Student: The target is a DUF1573 domain-containing protein from Sphingobacteriaceae: MKNIILIITFFTILSQQFPTLEFDKKIYDFKKIKPNTTVTATFKLTNKSNKVPLIIYSVSTTCGCTTAKAPKIIKPSQSDFIIIKFDSRGYNGLINKDIVVITNTKNEYDKLTIKGNVSN

The starting antibody Fv, numbered sequentially along its heavy (H:) and light (L:) chains, is: VH: QVQLQQPGAELVRPGASVKLSCKASGYTFDIYFMNWFKQRPDQGLEWIGRIMPIIDMTHYNQKFKDKAILTVDRSSSTAYMQLSSLTSEDSAVYYCTRYDAGVNIITGMAYWGQGTSVTVSS VL: DVVMTQTPLSLPVSLGDQASISCRSSQTLDPILSAFFFHWYLQKPGQSPKLLIYKASNRASGVPDRFSGSGSGTDFTLKISRVEAEDLGVYFCSQDLISSATFGGGTKLEIK

Predicted structure:
Amino acid sequence: MKNIILIITFFTILSQQFPTLEFDKKIYDFKKIKPNTTVTATFKLTNKSNKVPLIIYSVSTTCGCTTAKAPKIIKPSQSDFIIIKFDSRGYNGLINKDIVVITNTKNEYDKLTIKGNVSN
Amino acid sequence: QVQLQQPGAELVRPGASVKLSCKASGYTFDIYFMNWFKQRPDQGLEWIGRIMPIIDMTHYNQKFKDKAILTVDRSSSTAYMQLSSLTSEDSAVYYCTRYDAGVNIITGMAYWGQGTSVTVSS
Amino acid sequence: DVVMTQTPLSLPVSLGDQASISCRSSQTLDPILSAFFFHWYLQKPGQSPKLLIYKASNRASGVPDRFSGSGSGTDFTLKISRVEAEDLGVYFCSQDLISSATFGGGTKLEIK
Repeated sequence: MKNIILIITFFTILSQQFPTLEFDKKIYDFKKIKPNTTVTATFKLTNKSNKVPLIIYSVSTTCGCTTAKAPKIIKPSQSDFIIIKFDSRGYNGLINKDIVVITNTKNEYDKLTIKGNVSN
Repeated sequence: QVQLQQPGAELVRPGASVKLSCKASGYTFDIYFMNWFKQRPDQGLEWIGRIMPIIDMTHYNQKFKDKAILTVDRSSSTAYMQLSSLTSEDSAVYYCTRYDAGVNIITGMAYWGQGTSVTVSS
Repeated sequence: DVVMTQTPLSLPVSLGDQASISCRSSQTLDPILSAFFFHWYLQKPGQSPKLLIYKASNRASGVPDRFSGSGSGTDFTLKISRVEAEDLGVYFCSQDLISSATFGGGTKLEIK
């Protein structure tokens, strides 16, 4: 009886090595802004695992028009923020910018998007 | 300065096991994947697997799943790879390397050990 | 299983030549992700591999601007505008997801 319980507990611990990441949103729509404006998008991340820390390996964008600020680790059951700033200088019209977040979750990555319109 | 220190050579007999070490310094060991590669003469680099020290999370190339076991000792900042049931096919140079990622940057594997030459012979 | 196919396997050149190396991935990913995980390495004789280009087109620290990378989807190219002696060695492409990594078979850049 004790040995069976210990084996089950040990096997369960070995199979549970991925945290679960929840975002408050994956799309930020800034609606309409003028040129030469900086918008800030704040994405709340929650580590839904009560045992495994969430590790953020990378937050990357495809252009220099955006910058990112992110934590490296989110402790079990804790929340933190990814902060993205978009500079509208040199843009006019519809905007759709993707941000790739790479983590130790089972799905490995999540895509965030900043979208809107730059016009006078 | 990031450094990955590996022993230069290991001589082992067929059928035995060997445990290769990779001692890391100059960075926070716990939060970066440590990777292992195999390179035989005139063959390319074969990825064996990687380990995230803080949580002992491993990923293996399926080809090596029954050959290699990756572990870490966080207190000494040392990664280990045990190779079992050695044959002449296991004679190769084995590298450890750190996977580099960060905010706004993914740089792949910028830091490599010098490699351990494993020779399996009677 | 993902296969990274490099061509040519051997590329003899004269110093000062332009060189071009191709790599094709058997795995189809979203175009952003394919380039995001794609890297080039150079291994000189007796040395460990050195990261050369990351995310398909970004030069690693200390890499001269005569090296350039391009591509997306399944097809990637490394170009050297003017080959120098220090550029000789074996070039590897890779696609490096978190759960797996695959390297190409290599392209040997050598003097004619």

Every structure and binding outcome here comes from prediction, not measurement.

The first step mutates H:asparagine 104 to tryptophan in CDR-H3. The asparagine pairs backbones with target Val59 and rests against target Ala68. What happens?

Tutor: Computed binding goes down, so the starting design remains the current lead. The variant has no reliable placement on the target; perhaps tryptophan is too bulky where the backbones meet.

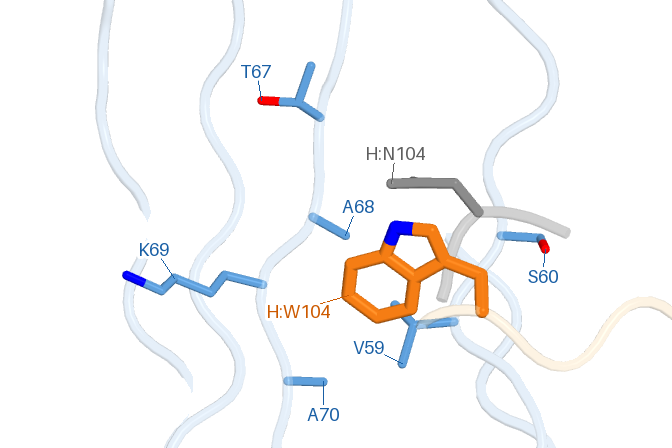
H:asparagine 104 (gray) to tryptophan (orange), overlaid on the earlier pose near target Val59 and Ala68 (blue). Each close-up shows one of several predicted models, with close polar atoms joined by dashes; some don't hold up in repeat predictions, and the text doesn't count them.

Student: What about H:methionine 57 to arginine with L:alanine 101 to valine? The CDR-H2 methionine touches target Asn104, while the CDR-L3 alanine has no lasting contact.

Tutor: The pair comes out ahead in the prediction, and both carry forward. H:Arg57 hydrogen-bonds to the backbone of target Ser15 and Gln17 and lies against target Phe18, whereas L:Val101 finds no regular partner. Arginine's long, hydrogen-donating side chain is a plausible contributor, but neither mutation is tested alone.

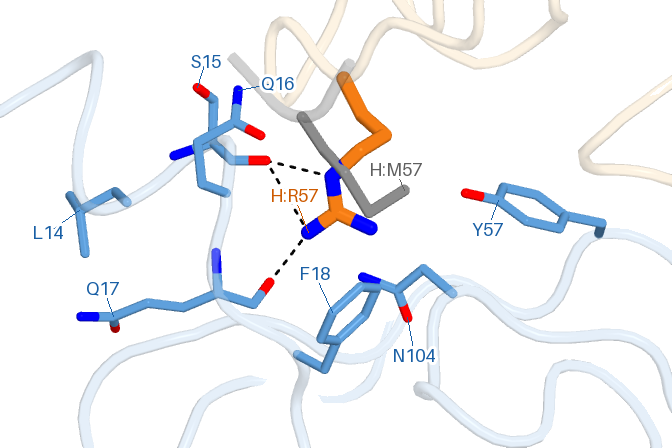
H:methionine 57 to arginine, with target Ser15, Gln17, Phe18 and Asn104.

Student: In CDR-H1, H:Phe33 sits against target Tyr57. How does H:phenylalanine 33 to tyrosine fare?

Tutor: Predicted affinity is far lower. No dependable bound structure emerges to explain it, though the added hydroxyl may lack room or a hydrogen-bond partner.

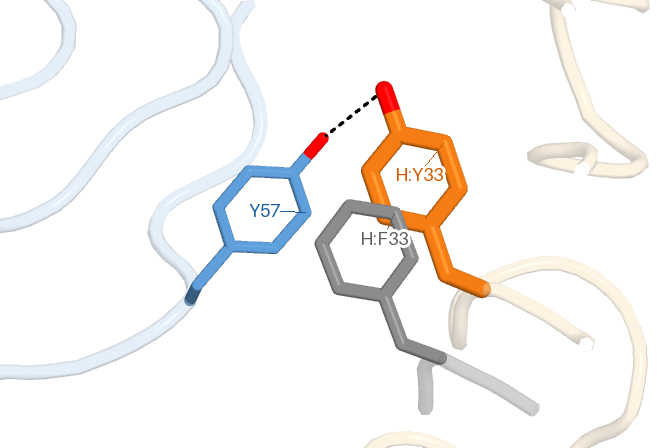
H:phenylalanine 33 to tyrosine, beside target Tyr57.

Student: Next come L:leucine 33 to tyrosine and L:isoleucine 98 to threonine. The CDR-L1 leucine contacts target Val100, and the CDR-L3 isoleucine contacts target Ile102 and Glu108.

Tutor: Together they are predicted to be severely damaging, and the binder's placement becomes uncertain. These sites may prefer aliphatic side chains against the target's nonpolar strand residues, but the two effects cannot be separated.

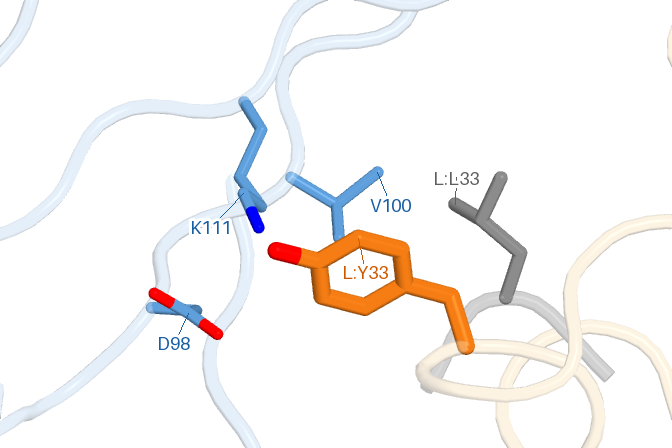
L:leucine 33 to tyrosine, overlaid on the earlier pose near target Asp98, Val100 and Lys111.

Student: And H:isoleucine 106 to tyrosine? In the current lead, this CDR-H3 isoleucine has no persistent target contact.

Tutor: Computed binding goes up, and the mutation is kept. H:Tyr106 settles against target Ser58 and Ile102. Hydrogen bonds also appear from H:Ile105 to target Ser58, L:Lys55 to target Ser60, and L:Ile98 to target Glu108. The longer ring probably fills a gap and steadies its neighbors.

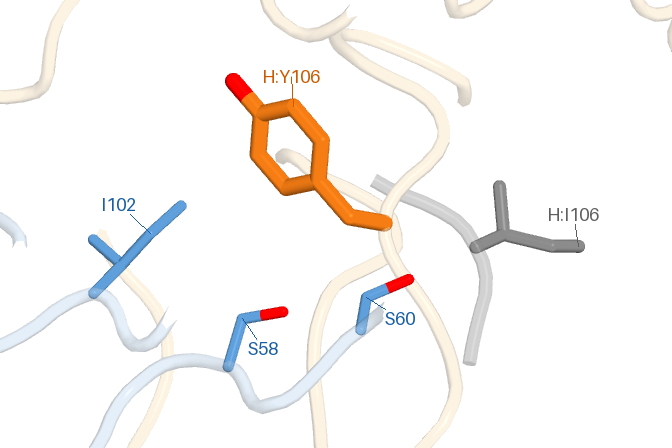
H:isoleucine 106 to tyrosine, with target Ser58, Ser60 and Ile102.

Student: Suppose H:asparagine 104 to valine accompanies H:isoleucine 105 to glutamate. The asparagine bonds to the backbone of target Val59 and Ala68 and touches target Thr67; the isoleucine's backbone bonds to target Ser58.

Tutor: That variant comes out far behind in the prediction. H:Val104 retains only contact with target Ala68, and H:Glu105 merely grazes target Val59 and Ser60. Nearby, H:Gly102 loses its hydrogen bonds to target Tyr57, Ser58 and Val59, suggesting that the loop slips off this strand.

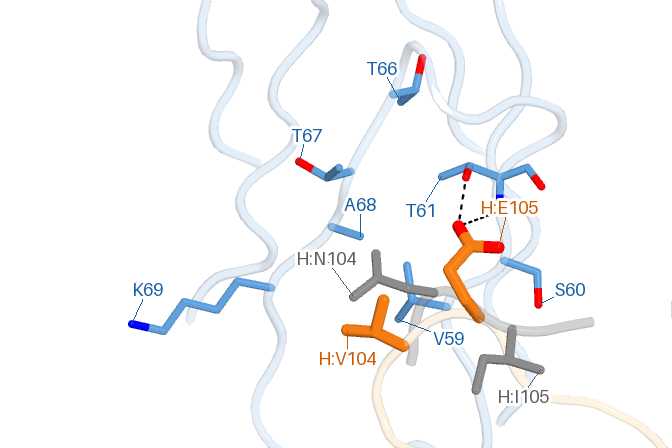
H:asparagine 104 to valine and H:isoleucine 105 to glutamate, near target Val59, Ser60 and Ala68.

Student: What does H:isoleucine 105 to glutamate do alone, given that backbone bond to target Ser58?

Tutor: Computed binding goes down sharply here too. The glutamate holds no contact, H:Gly102 loses its bonds to target Ser58 and Val59, and H:Tyr106 leaves target Ile102. An unpaired charge may distort the loop, so a side chain can matter even when the contact runs through its backbone.

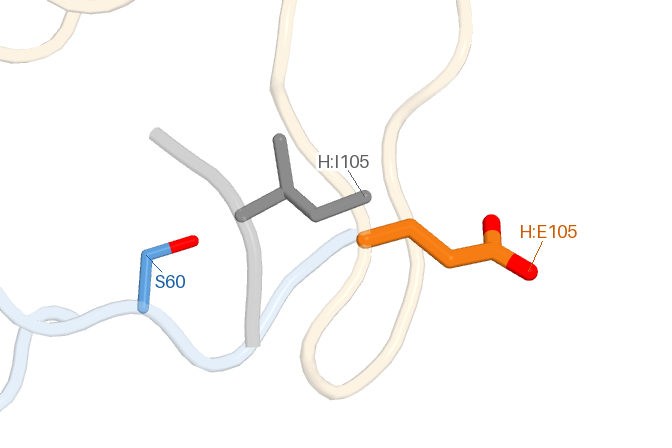
H:isoleucine 105 to glutamate, beside target Ser60.

Student: How about H:tyrosine 106 to valine, where the ring meets target Ser58 and Ile102?

Tutor: Predicted affinity is lower. Valine keeps neither contact, and the backbone bonds from H:Ile105 to target Ser58 and L:Ile98 to target Glu108 disappear. It seems too short to span the gap.

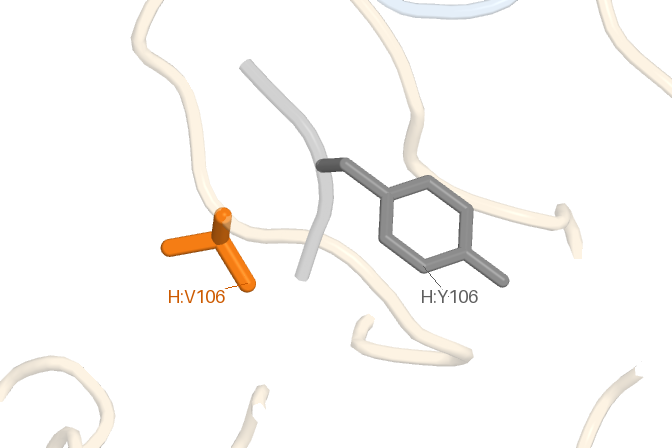
H:tyrosine 106 to valine, with the old binder overlaid on the new pose.

Student: In CDR-H2, H:His59 only brushes target Phe18. What follows from H:histidine 59 to tyrosine?

Tutor: This is predicted to be advantageous and joins the current lead. H:Tyr59 leans on target Tyr57 and hydrogen-bonds to it, while H:Ile54 picks up target Ile73. Tyrosine's extra reach apparently outweighs losing some light-chain contacts with target Glu108 and a salt bridge between L:Asp30 and target Lys111.

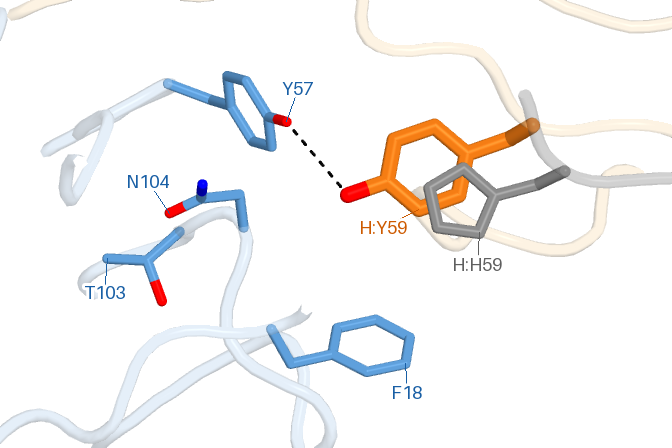
H:histidine 59 to tyrosine, with target Phe18, Tyr57 and Asn104.

Student: On this lead, H:Tyr106 touches target Ile102. What does H:tyrosine 106 to valine do now?

Tutor: It comes out far behind in the prediction. Valine only skims target Ser58 and Ser60, and the bonds from H:Tyr59 to target Tyr57 and L:Ile98 to target Glu108 are lost. L:Phe37 gains contact with target Ile102 but seemingly cannot replace the missing ring.

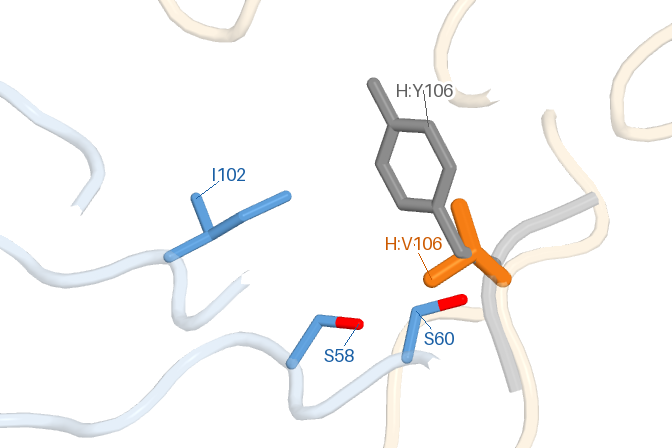
H:tyrosine 106 to valine, near target Ser58, Ser60 and Ile102.

Student: Consider H:phenylalanine 33 to methionine plus H:asparagine 104 to isoleucine. The phenylalanine contacts target Tyr57, and the asparagine engages target Val59, Thr67 and Ala68.

Tutor: Predicted affinity is much lower. H:Met33 still meets target Tyr57, but H:Ile104 hardly reaches target Val59 and Ala68. H:Gly102 loses its backbone pairing, and H:Val103 pairs with target Val59 instead. That shift in register may be the cost, although the methionine could contribute too.

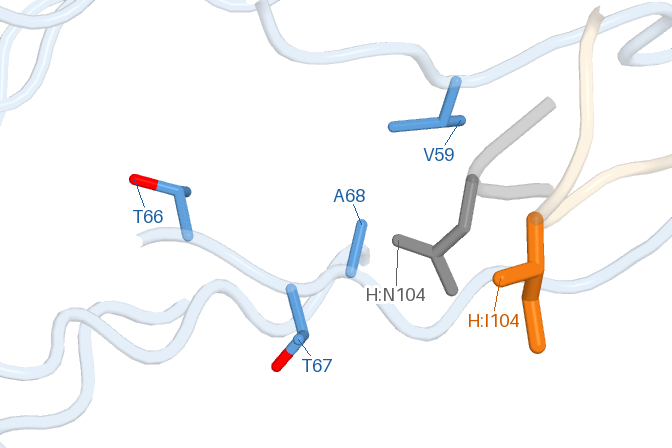
H:asparagine 104 to isoleucine, with target Val59, Thr67 and Ala68.

Student: Then H:valine 103 to threonine with L:phenylalanine 36 to tryptophan? The valine touches target Ala68; the CDR-L1 phenylalanine covers target Ser60, Thr62 and Val100.

Tutor: The combination is predicted to be damaging. Both positions keep those contacts and L:Trp36 adds target Thr61, but L:Lys55 loses its hydrogen bond to target Ser60. The larger ring might disturb that bond, though the contacts do not establish which mutation is responsible.

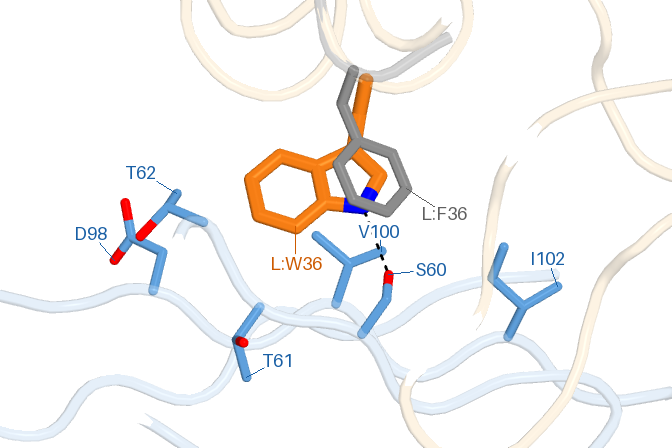
L:phenylalanine 36 to tryptophan, with target Ser60, Thr61, Thr62 and Val100.

Student: What of H:tyrosine 59 to asparagine with H:asparagine 104 to histidine? H:Tyr59 bonds to target Tyr57, and H:Asn104 to the backbone of target Val59 and Ala68.

Tutor: Computed binding goes down steeply. Without a trustworthy bound arrangement, any reason is tentative: asparagine may fall short of target Tyr57, and histidine may fit poorly beside the target backbone.

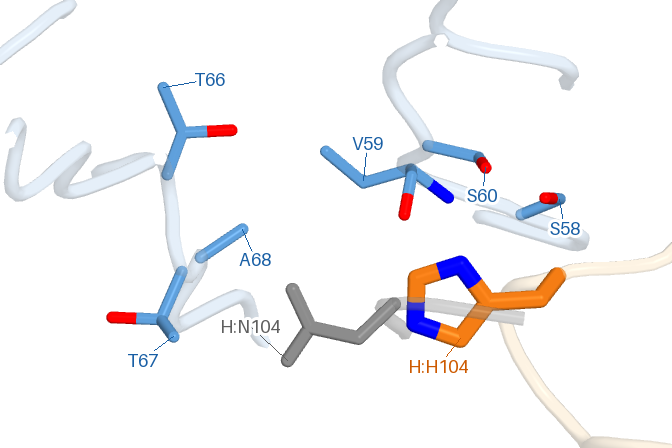
H:asparagine 104 to histidine, overlaid on the earlier pose near target Val59, Thr67 and Ala68.

Student: And H:isoleucine 55 to glutamate? This CDR-H2 residue rests on the target's own Ile55.

Tutor: Predicted affinity is higher, making this the current lead. H:Glu55 keeps that contact and adds hydrogen bonds to target Tyr57 and Asn104, while H:Tyr59 gives up its bond to target Tyr57. Glutamate probably suits the site because its carbon stem preserves packing while its carboxylate finds two hydrogen donors.

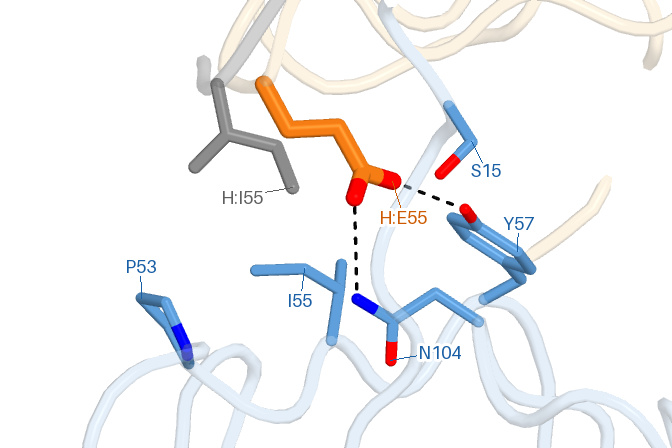
H:isoleucine 55 to glutamate, with target Ile55, Tyr57 and Asn104.

Student: Which design is best overall?

Tutor: That lead, which comes out far ahead of the start in the prediction and has a confidently modelled interface. It carries H:Glu55, H:Arg57, H:Tyr59, H:Tyr106 and L:Val101: VH: QVQLQQPGAELVRPGASVKLSCKASGYTFDIYFMNWFKQRPDQGLEWIGRIMPIEDRTYYNQKFKDKAILTVDRSSSTAYMQLSSLTSEDSAVYYCTRYDAGVNIYTGMAYWGQGTSVTVSS VL: DVVMTQTPLSLPVSLGDQASISCRSSQTLDPILSAFFFHWYLQKPGQSPKLLIYKASNRASGVPDRFSGSGSGTDFTLKISRVEAEDLGVYFCSQDLISSVTFGGGTKLEIK

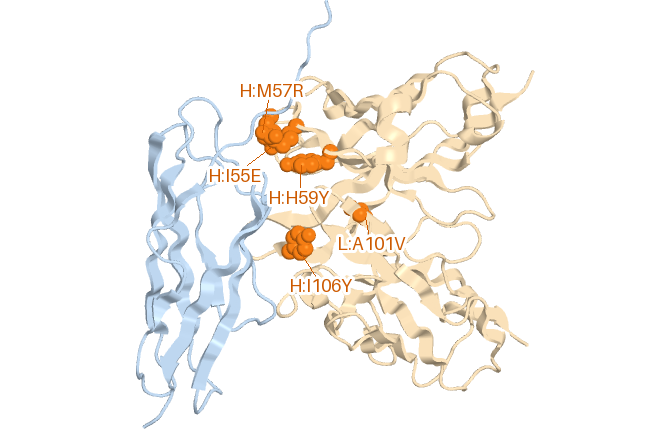
The final complex, with the target pale blue, the binder pale orange and the mutated side chains as orange spheres.

Student: What does this target want from a binder?

Tutor: The predictions favor a CDR-H3 whose backbone hydrogen-bonds along target Tyr57 to Val59 through H:Gly102, H:Asn104 and H:Ile105. Compact, polar H:Asn104 also bonds to target Ala68, and the long aromatic H:Tyr106 reaches target Ile102.

Around target Tyr57, they favor the plain ring of H:Phe33, the reach of H:Tyr59 and a hydrogen-bond acceptor at H:Glu55, with H:Arg57 donating to the backbone of target Gln17. Nonpolar L:Leu33, L:Phe36 and L:Ile98 cover target Val100 and Ile102.

They disfavor tyrosine at H:33, tryptophan at H:104, glutamate at H:105 and valine at H:106. The other H:Asn104 replacements and the mutations of those three light-chain residues also lose ground, though only tested in pairs. Overall, the predictions favor adding polar groups where partners are within reach while leaving the CDR-H3 backbone pairing intact.